Designing a minibinder against a SEA domain-containing protein

The target is a SEA domain-containing protein from the Patescibacteria group.

Target sequence: MNMTKLLKQGDFFKSSDLSLAVTISLWFPLDLIDKTNPKRAEFIFKREQGLDELVESYWSGKLRIEPKQFTSQMRIIKSRLYEN

Starting binder sequence: HKISKAEARKYFKNVAREFKSYRKELKKALKSRDKENVRIVLAELENERDRFFDFLDDYFYQGGEDDPELYDAFDAFLAAFPEWPRAKAFLSQ

In silico complex, binder last:
């Protein structure tokens, strides 16, 4: 029942873009980093209310992010990406 | 070596200019539907983004302070990618 619904593409947002993933992770928890392709990690987020709007704001250039907060989060995400 | 305040401000001004320039080049390449040029400009934009992130990491690690030029550079970076999804889709055709 719910497992099939959770496996649909609409239930998850995926991107290989590091800067977008860092941006999303400021508001939504990073669910998983899929490293099955070692040359192209995918950052996976559960699709929650507001995520799609955030992604649209990011790509439209309307999003305001404090640079130090972004850079600190980038360090955290990179640490998870290159661990093990 | 520690990045001086003057070096950082100069770098941030240059970064702001470069992101604006790369955005214009990407828009022109997409209008011309030139796949090779879109690929080249997109790669250049990605490389500049990566260098900017490395610089920011070093800058804040050494205790770099907030600066109007830093915010201008970061805003230009955030504004550089409105054509990115369209560029990626075009290259996939």

All structures and binding outcomes here are computed predictions, and none was measured in an experiment.

1. Pro85→Ala, in the binder's third helix, was predicted to strengthen the interaction with the target. Alanine lay against the target's Trp59 as proline had, while the binder's Arg49 lost its salt bridge to the target's Asp17. Those contacts do not explain the gain, but alanine usually suits a helix better than proline does. This mutant became the current lead.

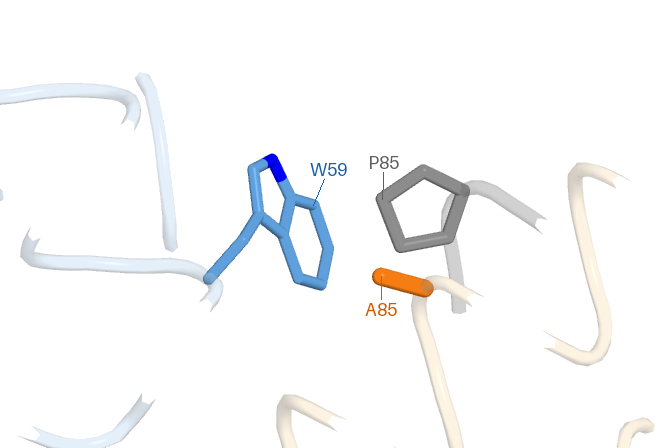
Pro85→Ala beside the target's Trp59, with the old side chain gray, the new one orange and target residues blue. Only one of the repeated predictions is pictured each time, with dashes for its possible hydrogen bonds; the text goes by what most predictions agree on, which may be fewer bonds.

2. With Leu56→Phe and Leu78→Ile, the binder was expected to bind far less avidly than the current lead. Leu56, in the second helix, had only grazed the target's Thr71, whereas phenylalanine pressed against its Pro67, Phe70 and Thr71. Ile78, in the third helix, rested on the target's Gly61. Salt bridges formed elsewhere, but the binder's Phe60 lost contact with Pro67. The new ring may have crowded its neighbor, though neither swap could be blamed alone. Both were dropped.

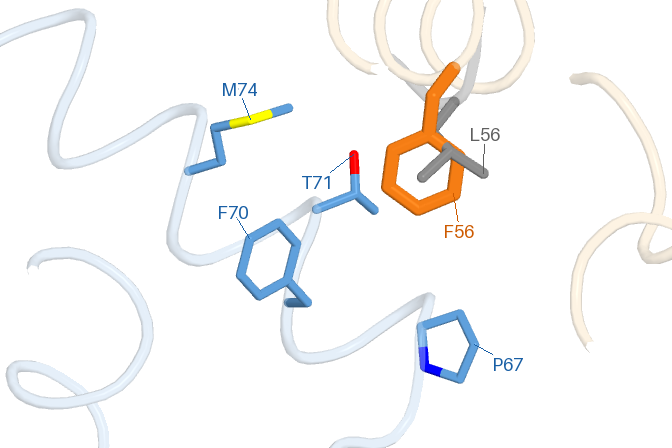
Leu56→Phe with the target's Pro67, Phe70, Thr71 and Met74.

3. Ala85→Leu greatly reduced predicted target engagement. Leucine reached the target's Tyr58 as well as Trp59, but the binder's Phe81 came away from Trp59, its Phe53 left the target's Ser19, and its Lys88 lost a salt bridge to the target's Asp17. The larger side chain probably disturbed the fit around it, and alanine was retained.

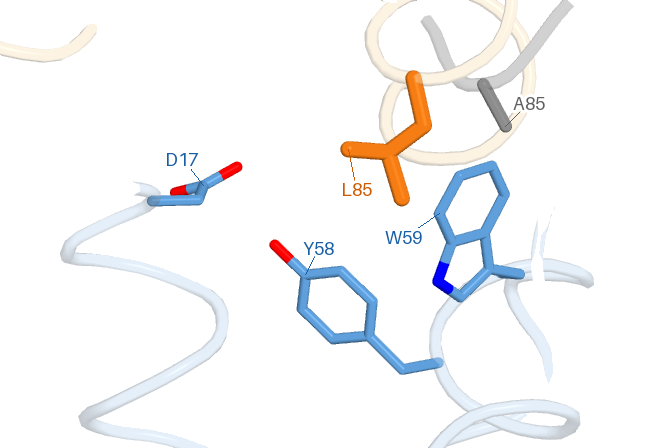
Ala85→Leu with the target's Asp17, Tyr58 and Trp59.

4. Once Leu56→Tyr was introduced, the predicted interaction weakened sharply. Leucine had made only slight contact with the target's Thr71, and the mutant could not be placed reliably on the target. Together with the phenylalanine result, this suggested that position 56 had little room for an aromatic ring. Leucine stayed.

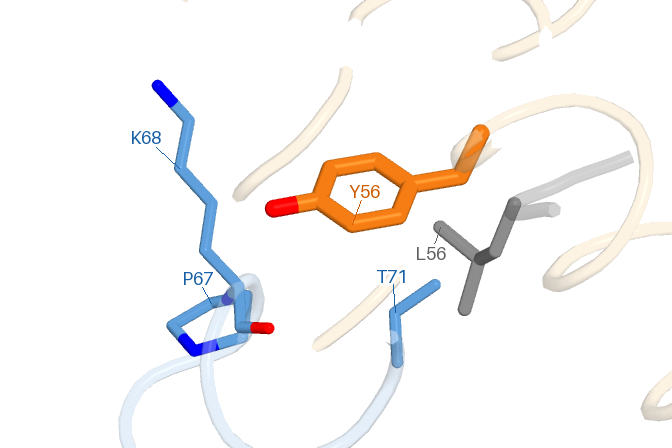
Leu56→Tyr with the target's Pro67, Lys68 and Thr71.

5. Phe60→Tyr with Pro82→Ile amounted to an upgrade in predicted binding. Tyr60, in the second helix, kept phenylalanine's contacts with the target's Pro67, Lys68 and Thr71 and added a hydrogen bond to the Lys68 backbone. Pro82, in the third helix, had sat against the target's Ser60 and Gly61, while isoleucine met the aromatic Tyr58 and Trp59, plausibly better partners for a nonpolar side chain.

The binder also shifted: its Asp50 paired with the target's Lys78, and its Phe53 and Leu56 settled against Thr71, while its Phe81 left Tyr58 and Trp59. Either swap could have helped, and both entered the current lead.

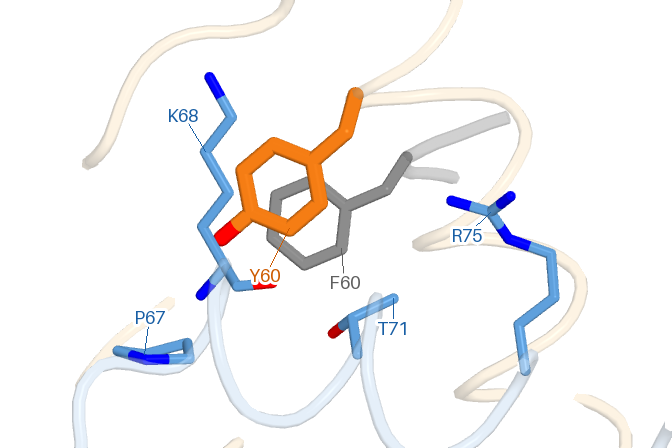
Phe60→Tyr with the target's Pro67, Lys68, Thr71 and Arg75.

6. Phe74→Val and Ser92→Phe, both in the third helix, were together predicted to weaken the interaction severely. Phe74 had covered a nonpolar patch formed by the target's Ile65, Pro67 and Phe70, while Ser92 had no lasting contact. No dependable binding position emerged for the mutant. Valine was probably too short to cover the patch, although the second swap confounded that reading. Neither was kept.

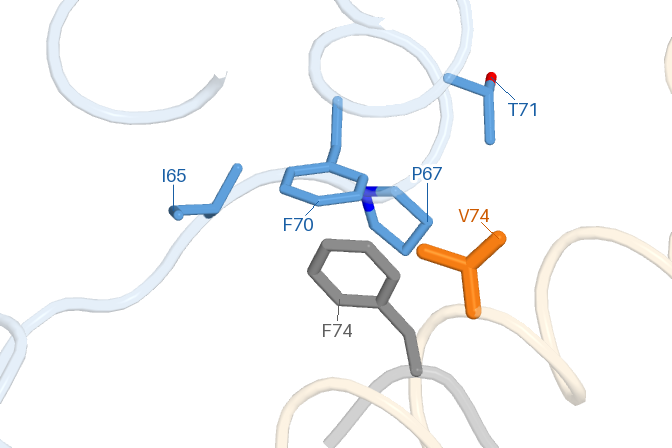
Phe74→Val with the target's Ile65, Pro67, Phe70 and Thr71.

7. The binder with Leu56→Tyr, this time made in the updated design, was expected to bind much less avidly than the current lead. Leu56 now rested against the target's Thr71, and tyrosine again left the arrangement of the complex uncertain. The binder's shift had apparently made no room for a ring, so leucine remained.

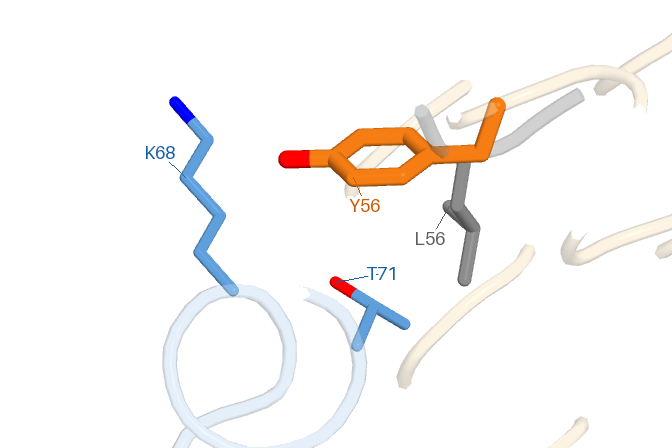
Leu56→Tyr with the target's Lys68 and Thr71.

8. Asp57→Tyr and Ala85→Tyr reduced predicted engagement relative to the current lead. In the second helix, Asp57's salt bridge with the target's Arg75 gave way to an uncharged contact. Tyr85 still touched the target's Trp59, but the binder's Ile82 lost the target's Tyr58. The missing charge pair, extra bulk at 85, or both could have been responsible, and the swaps were discarded.

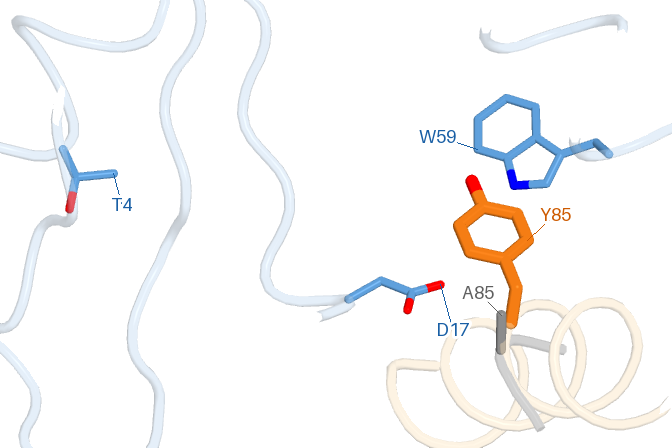
Ala85→Tyr with the target's Thr4, Asp17 and Trp59.

9. Once Arg49→Trp and Leu78→Met were introduced, the modelled interaction became far weaker. Arg49, in the second helix, had brushed the target's Leu18, Ser19 and Met74, and Leu78 had brushed its Tyr58, Ile65 and Phe70. The mutant had no trustworthy placement, and such light original contacts did not reveal which swap mattered. The current lead was unchanged.

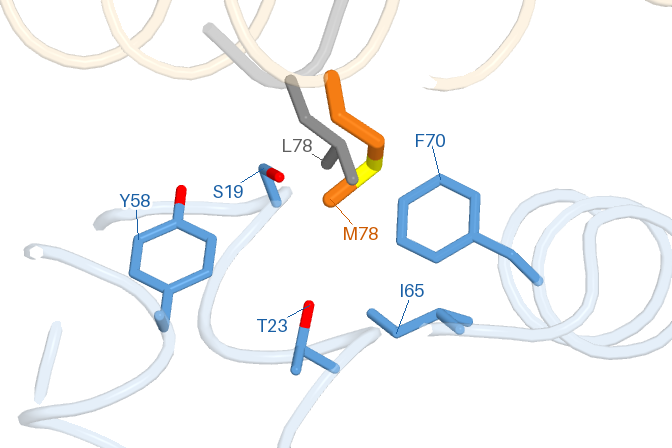
Leu78→Met with the target's Ser19, Thr23, Tyr58, Ile65 and Phe70.

10. Phe77→Trp with Phe81→Tyr, both in the third helix, was a major downgrade in predicted binding. Trp77 kept the contact with the target's Phe70 and reached its Ser19. Phe81 had only skimmed Ser19, whereas Tyr81 hydrogen-bonded to the target's Asp17 and also met Ser19, Tyr58 and Trp59. However, the binder's Asp50 lost the target's Lys78, and its Phe53 and Leu56 lost the target's Thr71. Added bulk on one helix may have pried the other out of position. Both swaps were set aside.

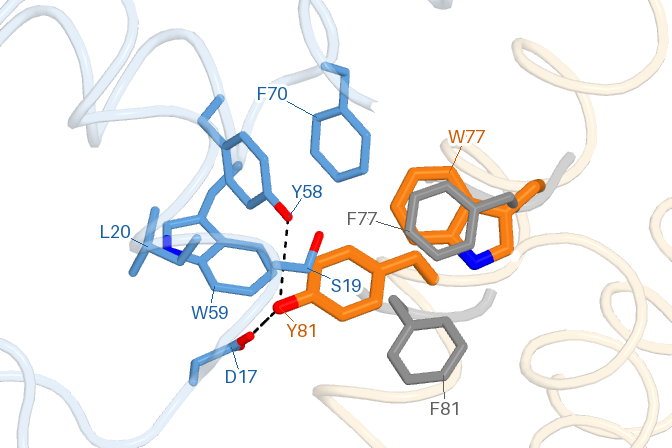
Phe81→Tyr and Phe77→Trp with the target's Asp17, Ser19, Leu20, Tyr58, Trp59 and Phe70.

11. Phe74→Gly was predicted to weaken the interaction drastically. It removed the ring that had covered the target's Ile65, Pro67 and Phe70, and the model could not settle on a bound position. Glycine can also loosen a helix, but the earlier valine mutant pointed to lost nonpolar coverage as a shared cause. Phenylalanine was kept.

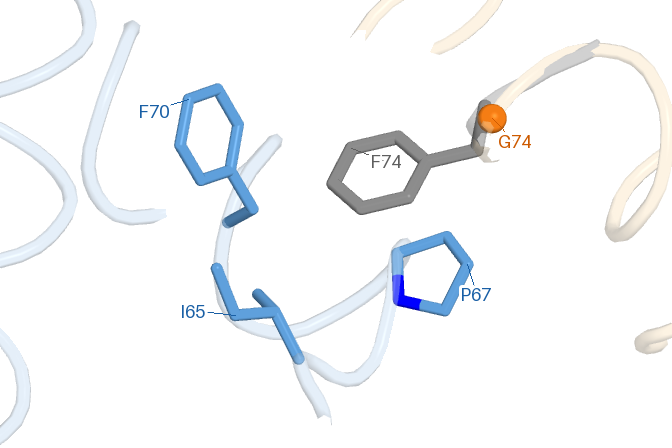
Phe74→Gly, laid onto the earlier design's pose, with the target's Ile65, Pro67 and Phe70.

12. With Phe77→Tyr and Lys88→Met, the binder was expected to bind more avidly than the current lead. Tyr77 preserved the contact with the target's Phe70 and added a hydrogen bond to its Ser19, suiting a spot where nonpolar and polar surfaces met. Position 88, further along the third helix, had no persistent target contact before or after. Tyrosine offered the more visible explanation, but it was not tested alone. Both swaps were carried forward.

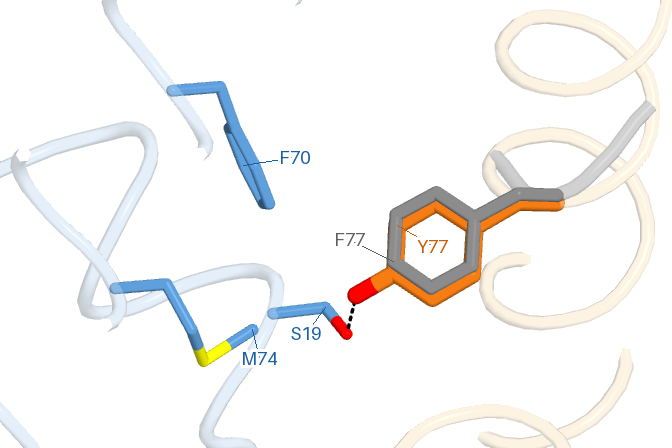
Phe77→Tyr with the target's Ser19, Phe70 and Met74.

13. Leu70→Ile and Tyr77→Gln lowered predicted engagement by a wide margin. Ile70, in the third helix, still touched the target's Pro67, but Gln77 held neither its Phe70 nor its Ser19. The binder shifted, gaining some contacts but losing those from its Asp50 to the target's Lys78 and from its Tyr60 to the target's Lys68 backbone. A polar group without the ring seemed insufficient at 77, though isoleucine may have contributed. Neither swap was adopted.

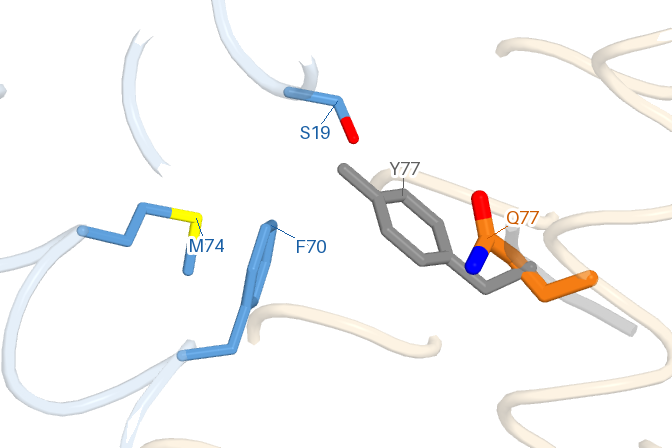
Tyr77→Gln with the target's Ser19, Phe70 and Met74.

14. Once Asp57→Pro and Phe81→Ile were introduced, the predicted interaction weakened greatly. Asp57 had formed a salt bridge with the target's Arg75, while Phe81 had lightly touched its Ser19 and Tyr58. The mutant's placement was unreliable. Proline removed the charge and could have distorted the second helix, but its effect was not separable from isoleucine's. Both were dropped.

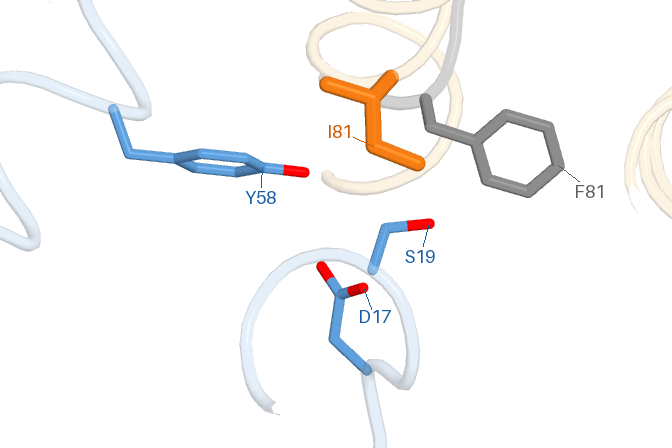
Phe81→Ile, laid onto the earlier design's pose, with the target's Asp17, Ser19 and Tyr58.

15. Leu78→Phe with Arg86→His was roughly neutral for predicted binding. Phe78 lay against the target's Tyr58, Ile65 and Phe70, where leucine had made little contact, but the binder's Phe74 lost Ile65. His86, also in the third helix, gave up arginine's faint contact with the target's Trp59. One ring may simply have taken surface from another, and the current lead stood.

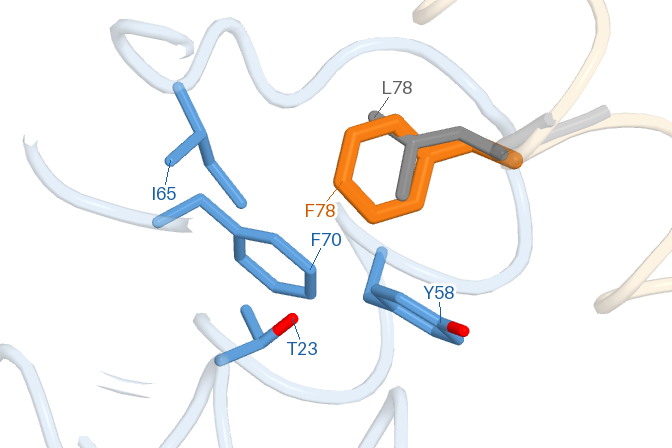
Leu78→Phe with the target's Thr23, Tyr58, Ile65 and Phe70.

16. Phe53→Thr and Ile82→Phe were together predicted to weaken the interaction substantially. From the second helix, Phe53 had spanned the target's Phe70, Thr71 and Met74, but threonine reached only Met74. Phe82 kept the target's Trp59 and lost its Tyr58. The binder shifted and rearranged its salt bridges, which apparently did not make up for the lost nonpolar contact. Both original residues stayed.

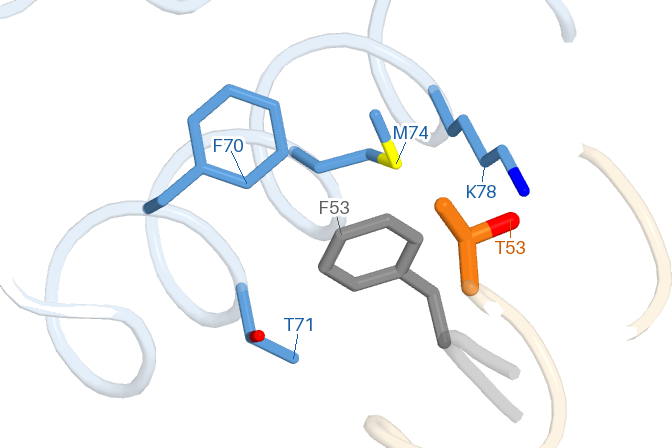
Phe53→Thr with the target's Phe70, Thr71, Met74 and Lys78.

17. The binder with Phe74→Thr was expected to bind far less avidly than the current lead. As with valine and glycine, no credible bound arrangement was found. Small, partly polar threonine was presumably a poor cover for the target's Ile65, Pro67 and Phe70, and the ring was retained.

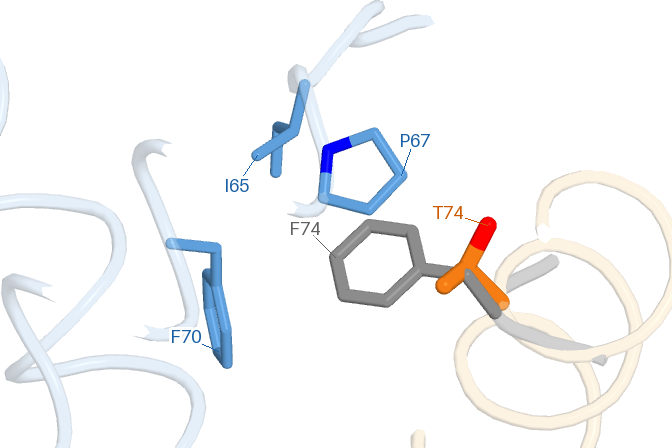
Phe74→Thr, laid onto the earlier design's pose, with the target's Ile65, Pro67 and Phe70.

18. Asp66→Glu left predicted engagement comparable to that of the current lead. This binder loop residue sat near the target's Glu66, and lengthening it left the two negative charges close together. Any repulsion probably persisted, and aspartate stayed.

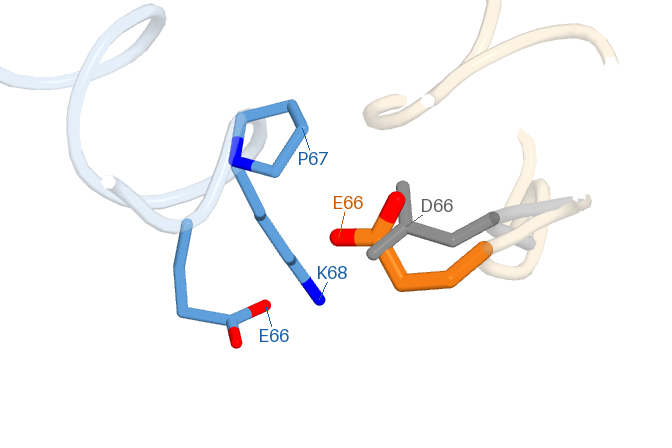
Asp66→Glu with the target's Glu66, Pro67 and Lys68.

19. Once Tyr60→Arg was introduced, the predicted interaction weakened steeply. Tyrosine had lain across the target's Pro67, Lys68 and Thr71 and hydrogen-bonded to the Lys68 backbone, while the mutant could not be positioned with confidence. Arginine lacked the ring shared by phenylalanine and tyrosine, and it may have been repelled by Lys68. The swap was discarded.

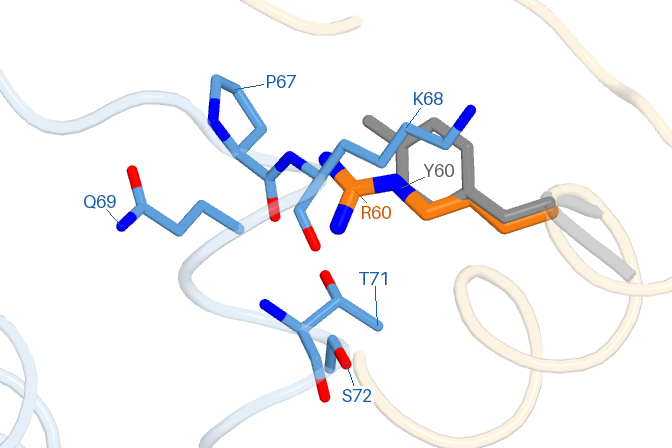
Tyr60→Arg, laid onto the earlier design's pose, with the target's Pro67, Lys68, Gln69, Thr71 and Ser72.

The best design overall was mutant 12, which carried Phe60→Tyr, Phe77→Tyr, Pro82→Ile, Pro85→Ala and Lys88→Met. It was predicted to bind far better than the starting design, with a confidently modelled interface.

Final binder sequence: HKISKAEARKYFKNVAREFKSYRKELKKALKSRDKENVRIVLAELENERDRFFDFLDDYYYQGGEDDPELYDAFDAYLAAFIEWARAMAFLSQ

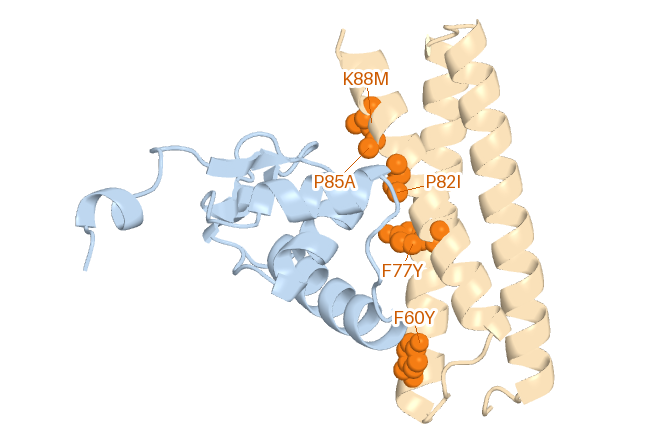
The whole final complex, with the target pale blue, the binder pale orange and the side chains that differ from the start as orange spheres.

The predictions favored aromatic coverage of the target's surface around Ile65, Pro67, Phe70, Thr71 and Met74. The clearest cases were the binder's Phe74 and Tyr60, each of which fared much worse when replaced alone by a nonaromatic residue. Paired swaps suggested a similar need for rings at 53 and 77. Tyrosine suited binder positions 60 and 77, where it kept the ring contacts and hydrogen-bonded to the target's Lys68 backbone and Ser19, respectively, though each arrived alongside another swap.

Around that center, the favored binder placed Leu56 against the target's Thr71, Ile82 against its Tyr58 and Trp59, and a small alanine at 85. Acidic side chains at binder positions 50 and 57 complemented the target's Lys78 and Arg75. The binder's Leu70 and Tyr71 also met the target's Pro67, with Tyr71 hydrogen-bonding to the target's Glu66.

The predictions argued against rings at binder position 56, bulky residues at 85, small residues at 74 and arginine at 60. They also cautioned against enlarging 77 and 81 together or giving up the acid at 57. Extra contacts tended not to help when they displaced those already holding the two helices against the target.